The target here is MazF from a member of the Patescibacteria group, the toxin half of the well-known MazE/MazF toxin–antitoxin pair. The binder is a nanobody, a single small antibody domain that reaches its target mainly through three loops, CDR1, CDR2 and CDR3. We start from one nanobody design and change one residue at a time. If a mutant is predicted to bind better than the template, it becomes the template for the next one; otherwise the template stays put. Every structure and every binding effect described here is computed, not measured, so whether any of these proteins really binds is unknown.

The target sequence: MFYKIILIDFAFAESNNSKLRPALTLTKPSKQFGDLIVAAITSNILRKPQPGDVRIEKDDQDFVKTGLKTSSIIRLNKLVTIHVSRVKNELGVLPQKYHMNIHKGIKAVLSLS
The starting nanobody: EVQLVESGGGLVQPGGSLRLSCAASGFTVSSYRMAWFRQAPGKEREGVSGIVISLEYTYYADSVKGRFTISSDNAKNTVYLQMNSLRPEDTAVYYCARDGLDGGGLGLFGGFEYWGKGTLVTVSS

In silico complex, binder last:
Amino acid sequence: MFYKIILIDFAFAESNNSKLRPALTLTKPSKQFGDLIVAAITSNILRKPQPGDVRIEKDDQDFVKTGLKTSSIIRLNKLVTIHVSRVKNELGVLPQKYHMNIHKGIKAVLSLS
Amino acid sequence: EVQLVESGGGLVQPGGSLRLSCAASGFTVSSYRMAWFRQAPGKEREGVSGIVISLEYTYYADSVKGRFTISSDNAKNTVYLQMNSLRPEDTAVYYCARDGLDGGGLGLFGGFEYWGKGTLVTVSS
Repeated sequence: MFYKIILIDFAFAESNNSKLRPALTLTKPSKQFGDLIVAAITSNILRKPQPGDVRIEKDDQDFVKTGLKTSSIIRLNKLVTIHVSRVKNELGVLPQKYHMNIHKGIKAVLSLS
Repeated sequence: EVQLVESGGGLVQPGGSLRLSCAASGFTVSSYRMAWFRQAPGKEREGVSGIVISLEYTYYADSVKGRFTISSDNAKNTVYLQMNSLRPEDTAVYYCARDGLDGGGLGLFGGFEYWGKGTLVTVSS
């Protein structure tokens, strides 16, 4: 899986404003159209847990690899297709220890298995 | 401070090849979208090719597809444009550019904020 943490210029459904926001890449951009699928990332760790939430803790030894500033939640129930022109910066990568959690979360959200 | 220094321009015959280099300092090329633009005399600057190194994605203007190749050497913090099968209409000043962090996307060649001084490519018999 292609798990990079990027900074994007995109407004997710919960926000009315276009701002630079972190997201997890789930695909590479398509060569023909330049689009990719990403999952929203939020620093609002007090939100009500939802299916497909994957929590990343600031205290994890590998946290620095993410480039995130604070504990965050990857929201696998908030997937969006964006164009590469919306990608502003790479922040980091998702540590390997979370990859199975992403896999399981995607399967749960999409009702697979 | 962000700096972009292009090199490799010159005079070449039609059908020939040149490789342009863009040495970057003040940032890491793999962390930003980079592109080449060109401006022929009396014309508007136009996008030529771009690269999103972190996503392994490259793209090209229709007029150069199949002839030009954009690439990078991250260890040298440098972006390249290999130009093959050059034509007289490729004559232009070529600029290297880095994407900015302000505003939304304006397509594949919009939103570039930092620019080099350019390198002249002349394709003539």

Residues are numbered sequentially along each chain, so the nanobody numbers don't follow an antibody scheme.

In the starting model, all three loops touch the target. From CDR1, the backbone of binder S31 pairs with the backbone of target E90. CDR2 brings three side chains: L55 sits against target F2, P29 and V87, E56 forms a salt bridge with target K28, and Y57 lies over P29, K31, G34 and V84. Next to them, S54 uses its backbone to hydrogen-bond target K4 and rests against E90. CDR3 is long and rich in glycine. Its D99 pairs with the charge on target K88, L101 lies against that same lysine, G104 makes a backbone hydrogen bond to D9, and L108 touches H83. The target surface is strongly basic, with K4, K19, K28, K31 and K88 all in or near the contact area, while D9 and E90 supply some negative charge.

The first mutant carries G103→L, in the middle of CDR3. The glycine has no side chain and only grazes target D9 and K88. Binding verdict, G103→L in the binder: predicted to be worse. The model doesn't settle on a trustworthy placement for the mutant, so there are no new contacts to read. Perhaps this loop, as it stands, has no comfortable place for a bulky side chain. The template is unchanged.

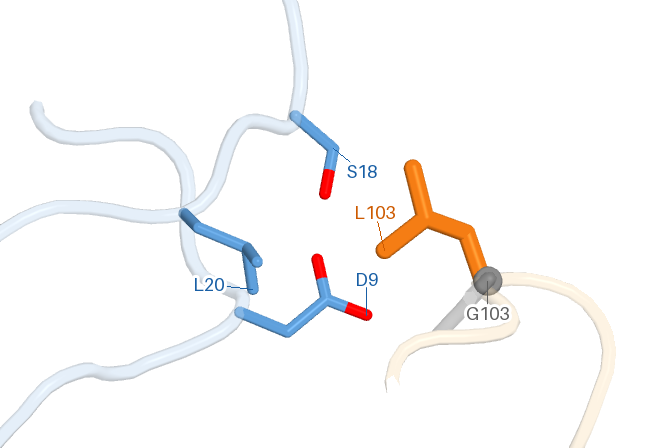
G103→L laid onto the earlier design's pose, with the old side chain in gray, the new one in orange, and target residues D9, S18 and L20 in blue. The close-ups each come from a single predicted structure, whose polar contacts are dashed; the text counts only contacts that most of the models share.

Next comes D102→K, one position earlier in CDR3. The aspartate makes only slight contact with target K88. As a result of D102→K, predicted affinity increases, and the mutant becomes the template. K102 now hydrogen-bonds K88 through its backbone, taking over from G100, which loses a similar bond, and neighboring L101 also reaches target N89. Charge alone would argue the other way, since a lysine has been placed near a lysine. The extra L101 contact may help, but the contacts don't fully explain the gain.

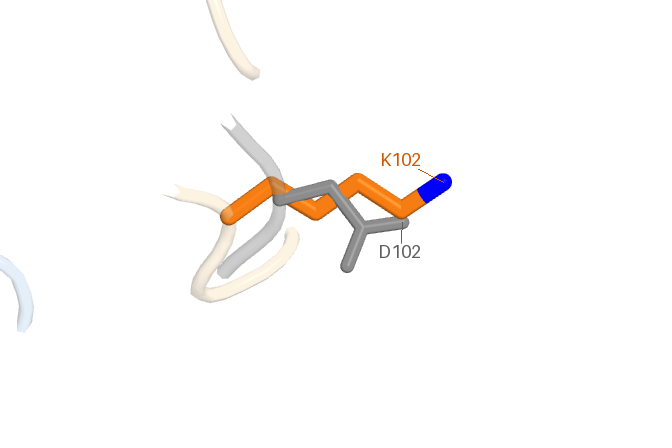
D102→K in CDR3, with no target residue close enough to be drawn.

S31→A moves to CDR1. S31 meets the target through its backbone, which is bonded to the backbone of E90. S31→A within the binding region of the binder is predicted to have a neutral influence on binding to the target, and the template stays. The backbone bond to E90 is still there in the mutant. The serine hydroxyl, the only thing removed, probably wasn't contributing much.

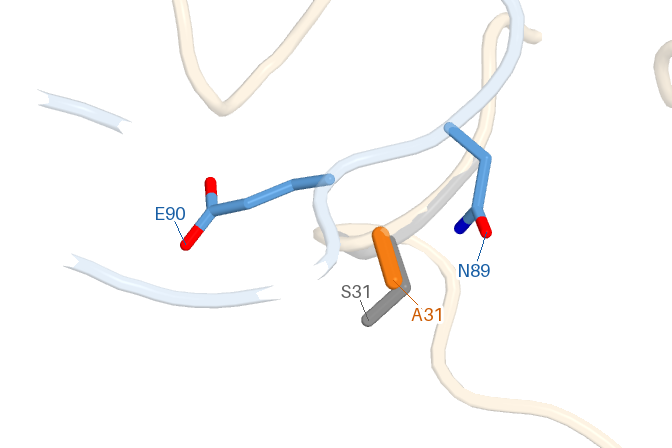
S31→A in CDR1, beside target residues N89 and E90.

In CDR2, L55→P replaces a side chain that sits in a greasy spot formed by target F2, P29 and V87. Binding verdict, L55→P in the binder: much worse, by prediction. The model finds no reliable placement for this mutant. Proline is smaller than leucine and also stiffens the backbone, so either the lost packing or a distorted loop could be to blame. The template is kept.

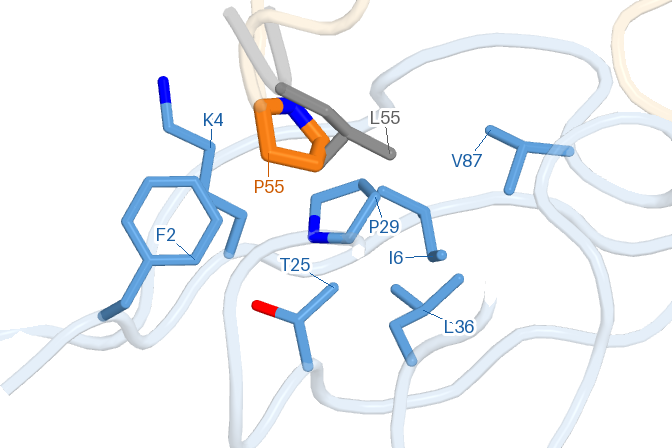
L55→P laid onto the earlier design's pose, with target residues F2, K4, I6, T25, P29, L36 and V87.

G107→D returns to CDR3, near its far end, where the glycine lies close to target S85 without making much of it. As a result of G107→D, affinity is predicted to decrease, and the template stays. The new aspartate finds no lasting partner on the target. Around it, G105 gains a backbone hydrogen bond to S85 but gives up one to D9, G104 also loses its bond to D9, and L101 loses N89. The likely reason is that the loop has to shift to make room for the larger, charged residue.

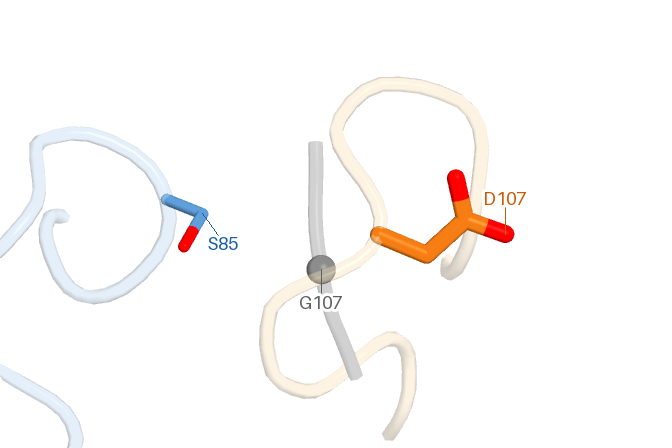
G107→D in CDR3, beside target residue S85.

S54→P goes back to CDR2. S54 hydrogen-bonds target K4 through its backbone and rests against E90. S54→P within the binding region of the binder strongly disfavors binding to the target, according to the prediction. Again there is no dependable placement. Proline has no backbone N–H to offer and restricts the loop's shape, which could plausibly disturb a position that works through its backbone. The template is unchanged.

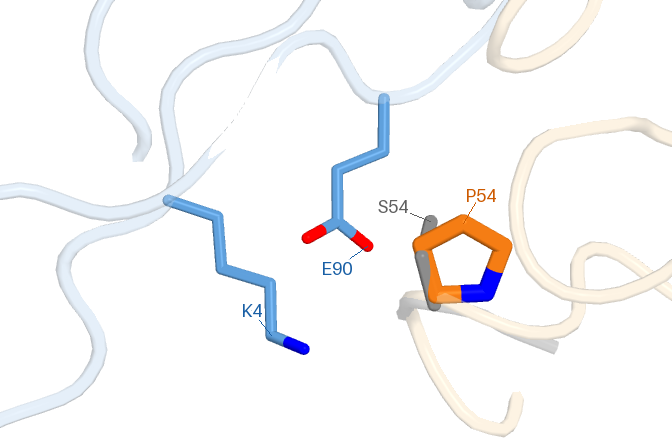
S54→P laid onto the earlier design's pose, with target residues K4 and E90.

L101→G strips a side chain from CDR3. In the template, L101 lies against target K88 and N89. Binding verdict, L101→G in the binder: predicted to be worse, so the template holds. The whole binder settles into a shifted pose. G101 makes a backbone hydrogen bond to K88, E56 pairs with K4, and R33 touches V84, but S31 loses its backbone pairing with E90 and Y32 loses N89. The simplest inference is that leucine's bulk helps hold the original arrangement in place.

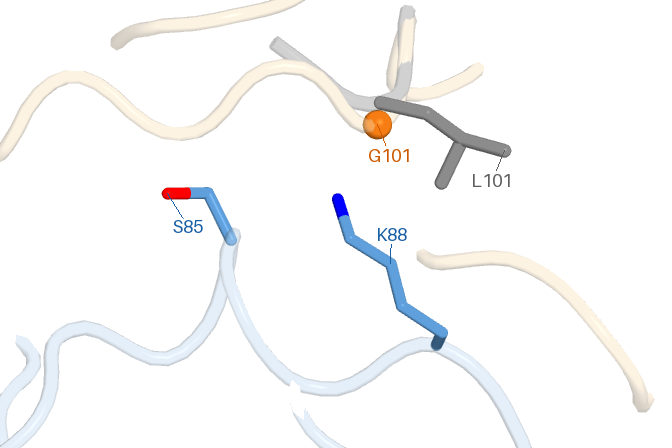
L101→G, with the old binder laid onto the new pose, beside target residues S85 and K88.

D99→E keeps the negative charge in CDR3 and lengthens the side chain by one carbon. D99 forms a salt bridge with target K88. As a result of D99→E, affinity is expected to fall, and the template stays. The glutamate still pairs with K88 and even rests against it, so the contacts don't show what was lost. The longer side chain may simply fit less well.

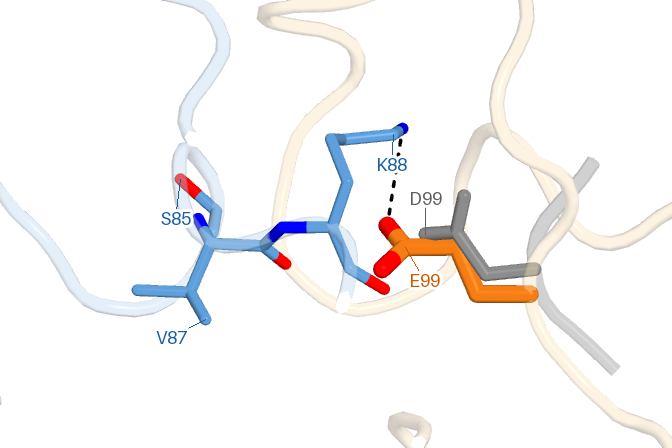
D99→E in CDR3, beside target residues S85, V87 and K88.

S54→W tries a large aromatic at the CDR2 position where serine bonds K4 through its backbone and touches E90. S54→W within the binding region of the binder is predicted to disfavor binding to the target. This happens despite a broad new contact: W54 spreads over V87, K88, N89 and E90, and S31 gains a backbone hydrogen bond to N89. The bond to K4 is gone, however, and the likely reason for the loss is that so large a side chain pushes the loop away from its earlier fit. The template remains.

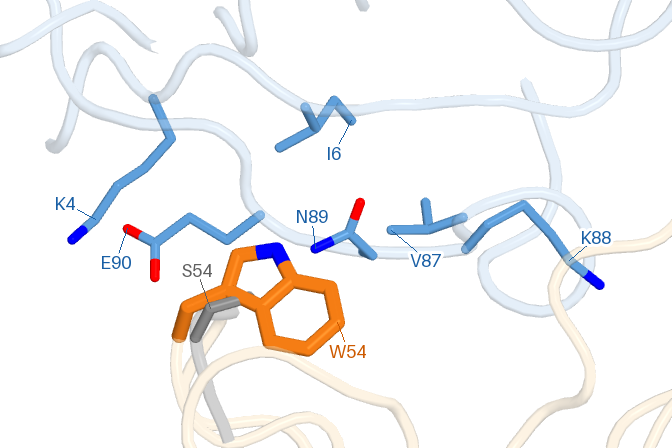
S54→W in CDR2, beside target residues K4, I6, V87, K88, N89 and E90.

D99→N swaps the CDR3 aspartate for its uncharged near-twin, giving up the salt bridge with target K88. Binding verdict, D99→N in the binder: much improved, by prediction. This mutant is the new template. The N99 side chain hydrogen-bonds the backbone of K88 instead. Binder R33, previously close to the positive charge of K88, now rests against S85 and bonds its backbone, while G105 loses its bond to D9. A neutral, polar side chain of this size seems to suit the spot better than a charged one.

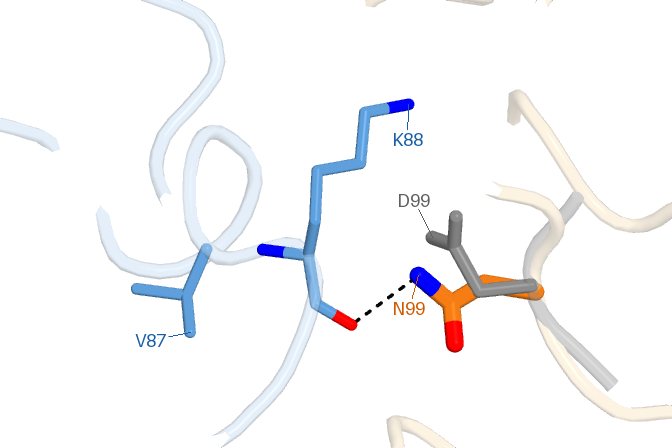
D99→N in CDR3, beside target residues V87 and K88.

S54→R puts a long, positive side chain at the CDR2 position that bonds K4 and touches E90. As a result of S54→R, affinity is predicted to drop sharply, and the template stays. R54 still lies against E90, but the backbone bond to K4 is lost, and binder R33 ends up near K88 again. Opposite charges might have made E90 a good partner, yet the model shows no salt bridge. Adding positive charge to a surface crowded with lysines is a plausible cost.

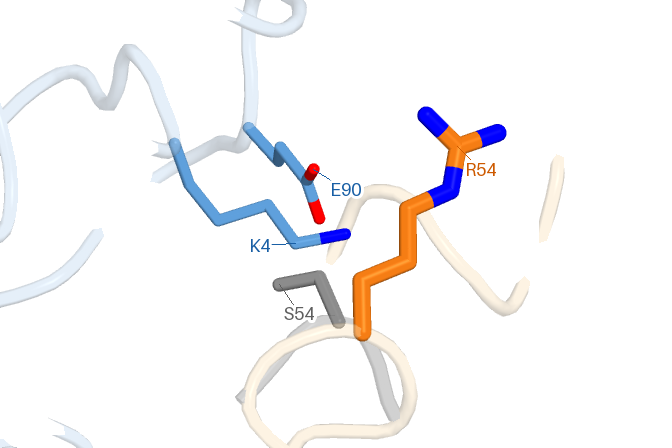
S54→R in CDR2, beside target residues K4 and E90.

L108→S trims a greasy side chain near the end of CDR3, one that lies against target H83 and S85. L108→S within the binding region of the binder disfavors binding to the target, the model predicts. The serine only just reaches H83, and R33 again sits near the like charge of K88. Serine is probably too small and too polar to replace the packing that leucine provided. The template is kept.

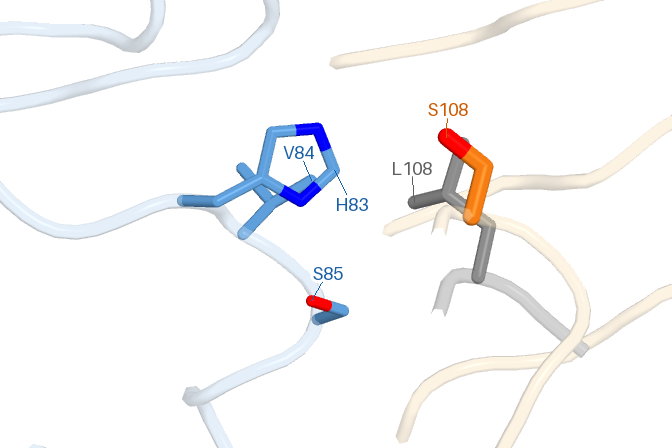
L108→S in CDR3, beside target residues H83, V84 and S85.

K102→P replaces the CDR3 lysine, which in the current template has no steady contact with the target. Binding verdict, K102→P in the binder: worse, as predicted, and the template holds. The proline comes only loosely near target L20. With so little contact before or after, the interface doesn't explain the loss, though proline's rigidity may suit this flexible loop poorly.

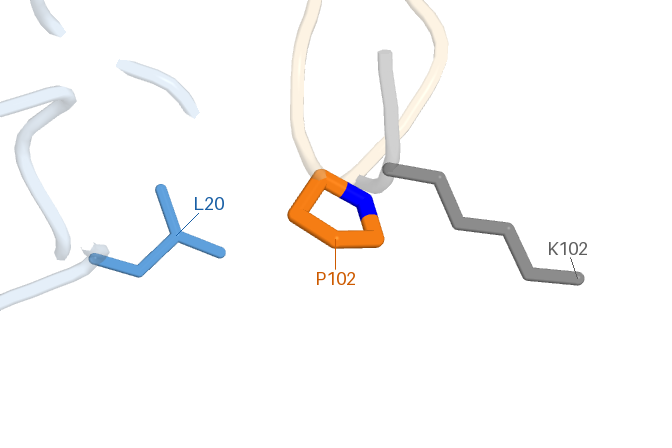
K102→P in CDR3, beside target residue L20.

G103→L appears again, this time on a template that carries K102 and N99. The glycine still does little more than brush against target K88. As a result of G103→L, predicted affinity increases, and the mutant becomes the template. L103 now lies against S18, K19 and L20, a part of the target the glycine couldn't reach. R33 adds a hydrogen bond to the backbone of V87, and the backbone of G104 bonds K88. The likely benefit is having a side chain that reaches this surface. Because the same substitution was predicted to hurt on the starting design, its value appears to depend on the surrounding loop.

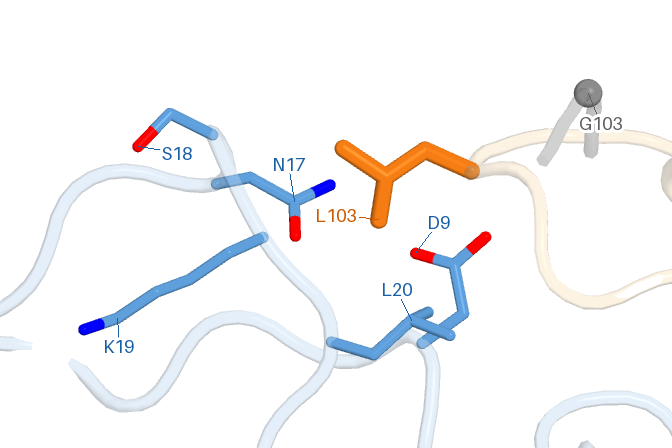
G103→L, with the old binder laid onto the new pose, beside target residues D9, N17, S18, K19 and L20.

Y57→S removes the CDR2 aromatic that covers target P29, G34 and V84. Y57→S within the binding region of the binder strongly disfavors binding to the target, by prediction. S57 keeps only P29. The damage also spreads: R33 loses its hydrogen bonds to the backbones of S85 and V87, and L108 loses S85. The tyrosine's broad ring probably helps hold this side of the interface together, and serine is too small to do the same. The template stays.

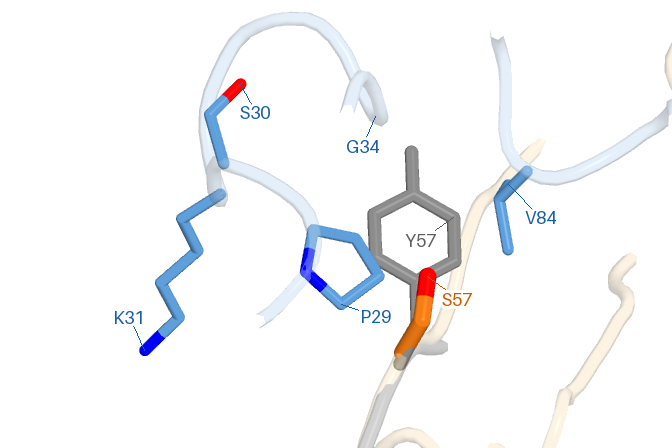
Y57→S in CDR2, beside target residues P29, S30, K31, G34 and V84.

S31→A is tried again in CDR1, on the updated template, where the S31 backbone still pairs with that of E90. Binding verdict, S31→A in the binder: steady, by prediction. The backbone pairing survives and Y57 picks up a contact with K31. As before, the hydroxyl appears to be dispensable. The template is unchanged.

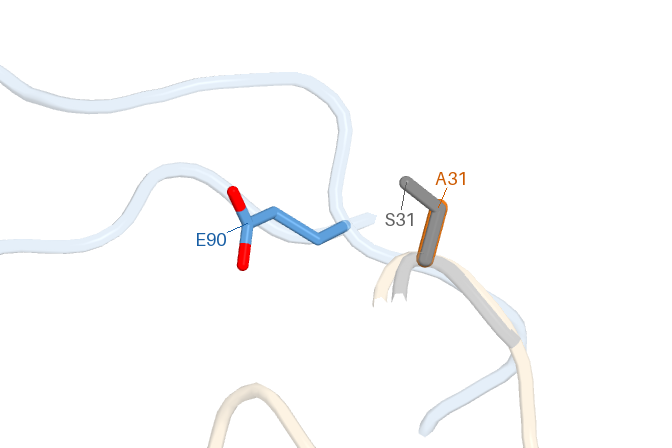
S31→A in CDR1, beside target residue E90.

L103→S shortens the CDR3 side chain that lies against S18, K19 and L20. As a result of L103→S, affinity is predicted to hold. S103 gives up the packing and hydrogen-bonds target D9 instead. One kind of contact seems to make up for the other, so this position can apparently be served by either. With no clear gain, the template keeps its leucine.

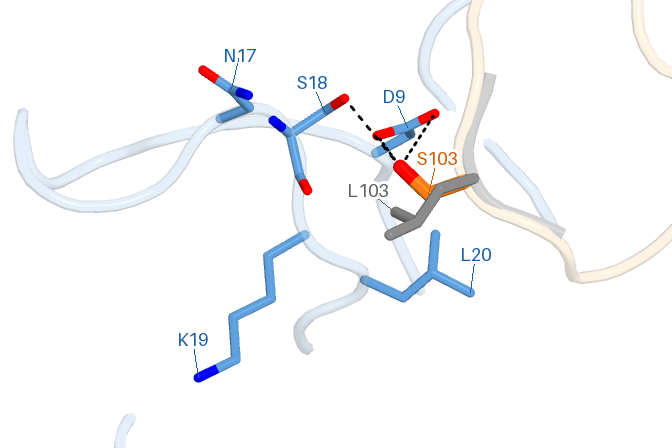
L103→S in CDR3, beside target residues D9, N17, S18, K19 and L20.

Y32→W exchanges one CDR1 aromatic for a larger one. Y32 lies against target N89. Y32→W within the binding region of the binder favors binding to the target, according to the prediction, and the mutant becomes the template. W32 rests on N89 just as the tyrosine did. Elsewhere, contacts thin out: L101 leaves N89, L103 leaves S18, and G104 gives up its backbone bond to K88. Tryptophan's larger aromatic surface may account for the gain, but the contact list doesn't show it.

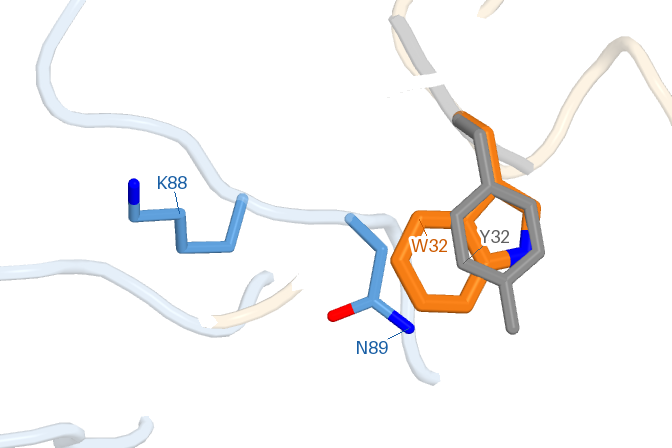
Y32→W in CDR1, beside target residues K88 and N89.

That mutant is the best design overall. It carries Y32→W/D99→N/D102→K/G103→L, and its predicted binding is far better than that of the starting nanobody.

The final nanobody: EVQLVESGGGLVQPGGSLRLSCAASGFTVSSWRMAWFRQAPGKEREGVSGIVISLEYTYYADSVKGRFTISSDNAKNTVYLQMNSLRPEDTAVYYCARNGLKLGGLGLFGGFEYWGKGTLVTVSS

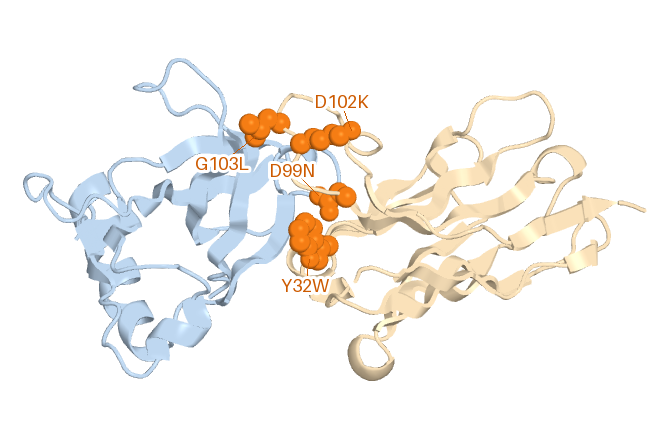
The whole final complex, with the target in pale blue, the binder in pale orange, and the side chains that differ from the start as orange spheres.

So what does this target want from a binder? In CDR2, the predictions favor a greasy side chain at 55, facing F2, P29 and V87, and a broad aromatic at 57, over P29, G34 and V84. Only proline was tried at 55, so the need for leucine itself is less certain. Position 54 favors a small residue: proline, tryptophan and arginine were all predicted to be worse than serine. E56 keeps its salt bridge with K28 in the final model, a sensible match for a basic surface, but it was never varied.

In CDR1, position 31 works through its backbone, and either serine or alanine will do. Position 32 favors a large aromatic beside N89. R33 bonds the backbones of S85 and V87 in the final model, though it too was never tested directly.

In CDR3, position 99 favors a neutral side chain that can hydrogen-bond the backbone of K88. The lesson is that an available salt bridge isn't always the best choice, even next to a lysine. Leucine is favored over glycine at 101 and over serine at 108. Lysine is favored at 102 over aspartate and proline, for reasons the contacts leave open. At 103, leucine and serine look equivalent in the later template, while the benefit of leucine over glycine depends on the rest of the loop. Position 107 favors glycine over aspartate.

What to avoid, as far as these predictions go, is proline at 54, 55 or 102, bulk or added positive charge at 54, and small residues where 57, 101 and 108 need to cover the surface. More contacts don't guarantee a better prediction, as tryptophan at 54 shows, and a substitution that fails on one template may be worth another try after the loop around it has changed.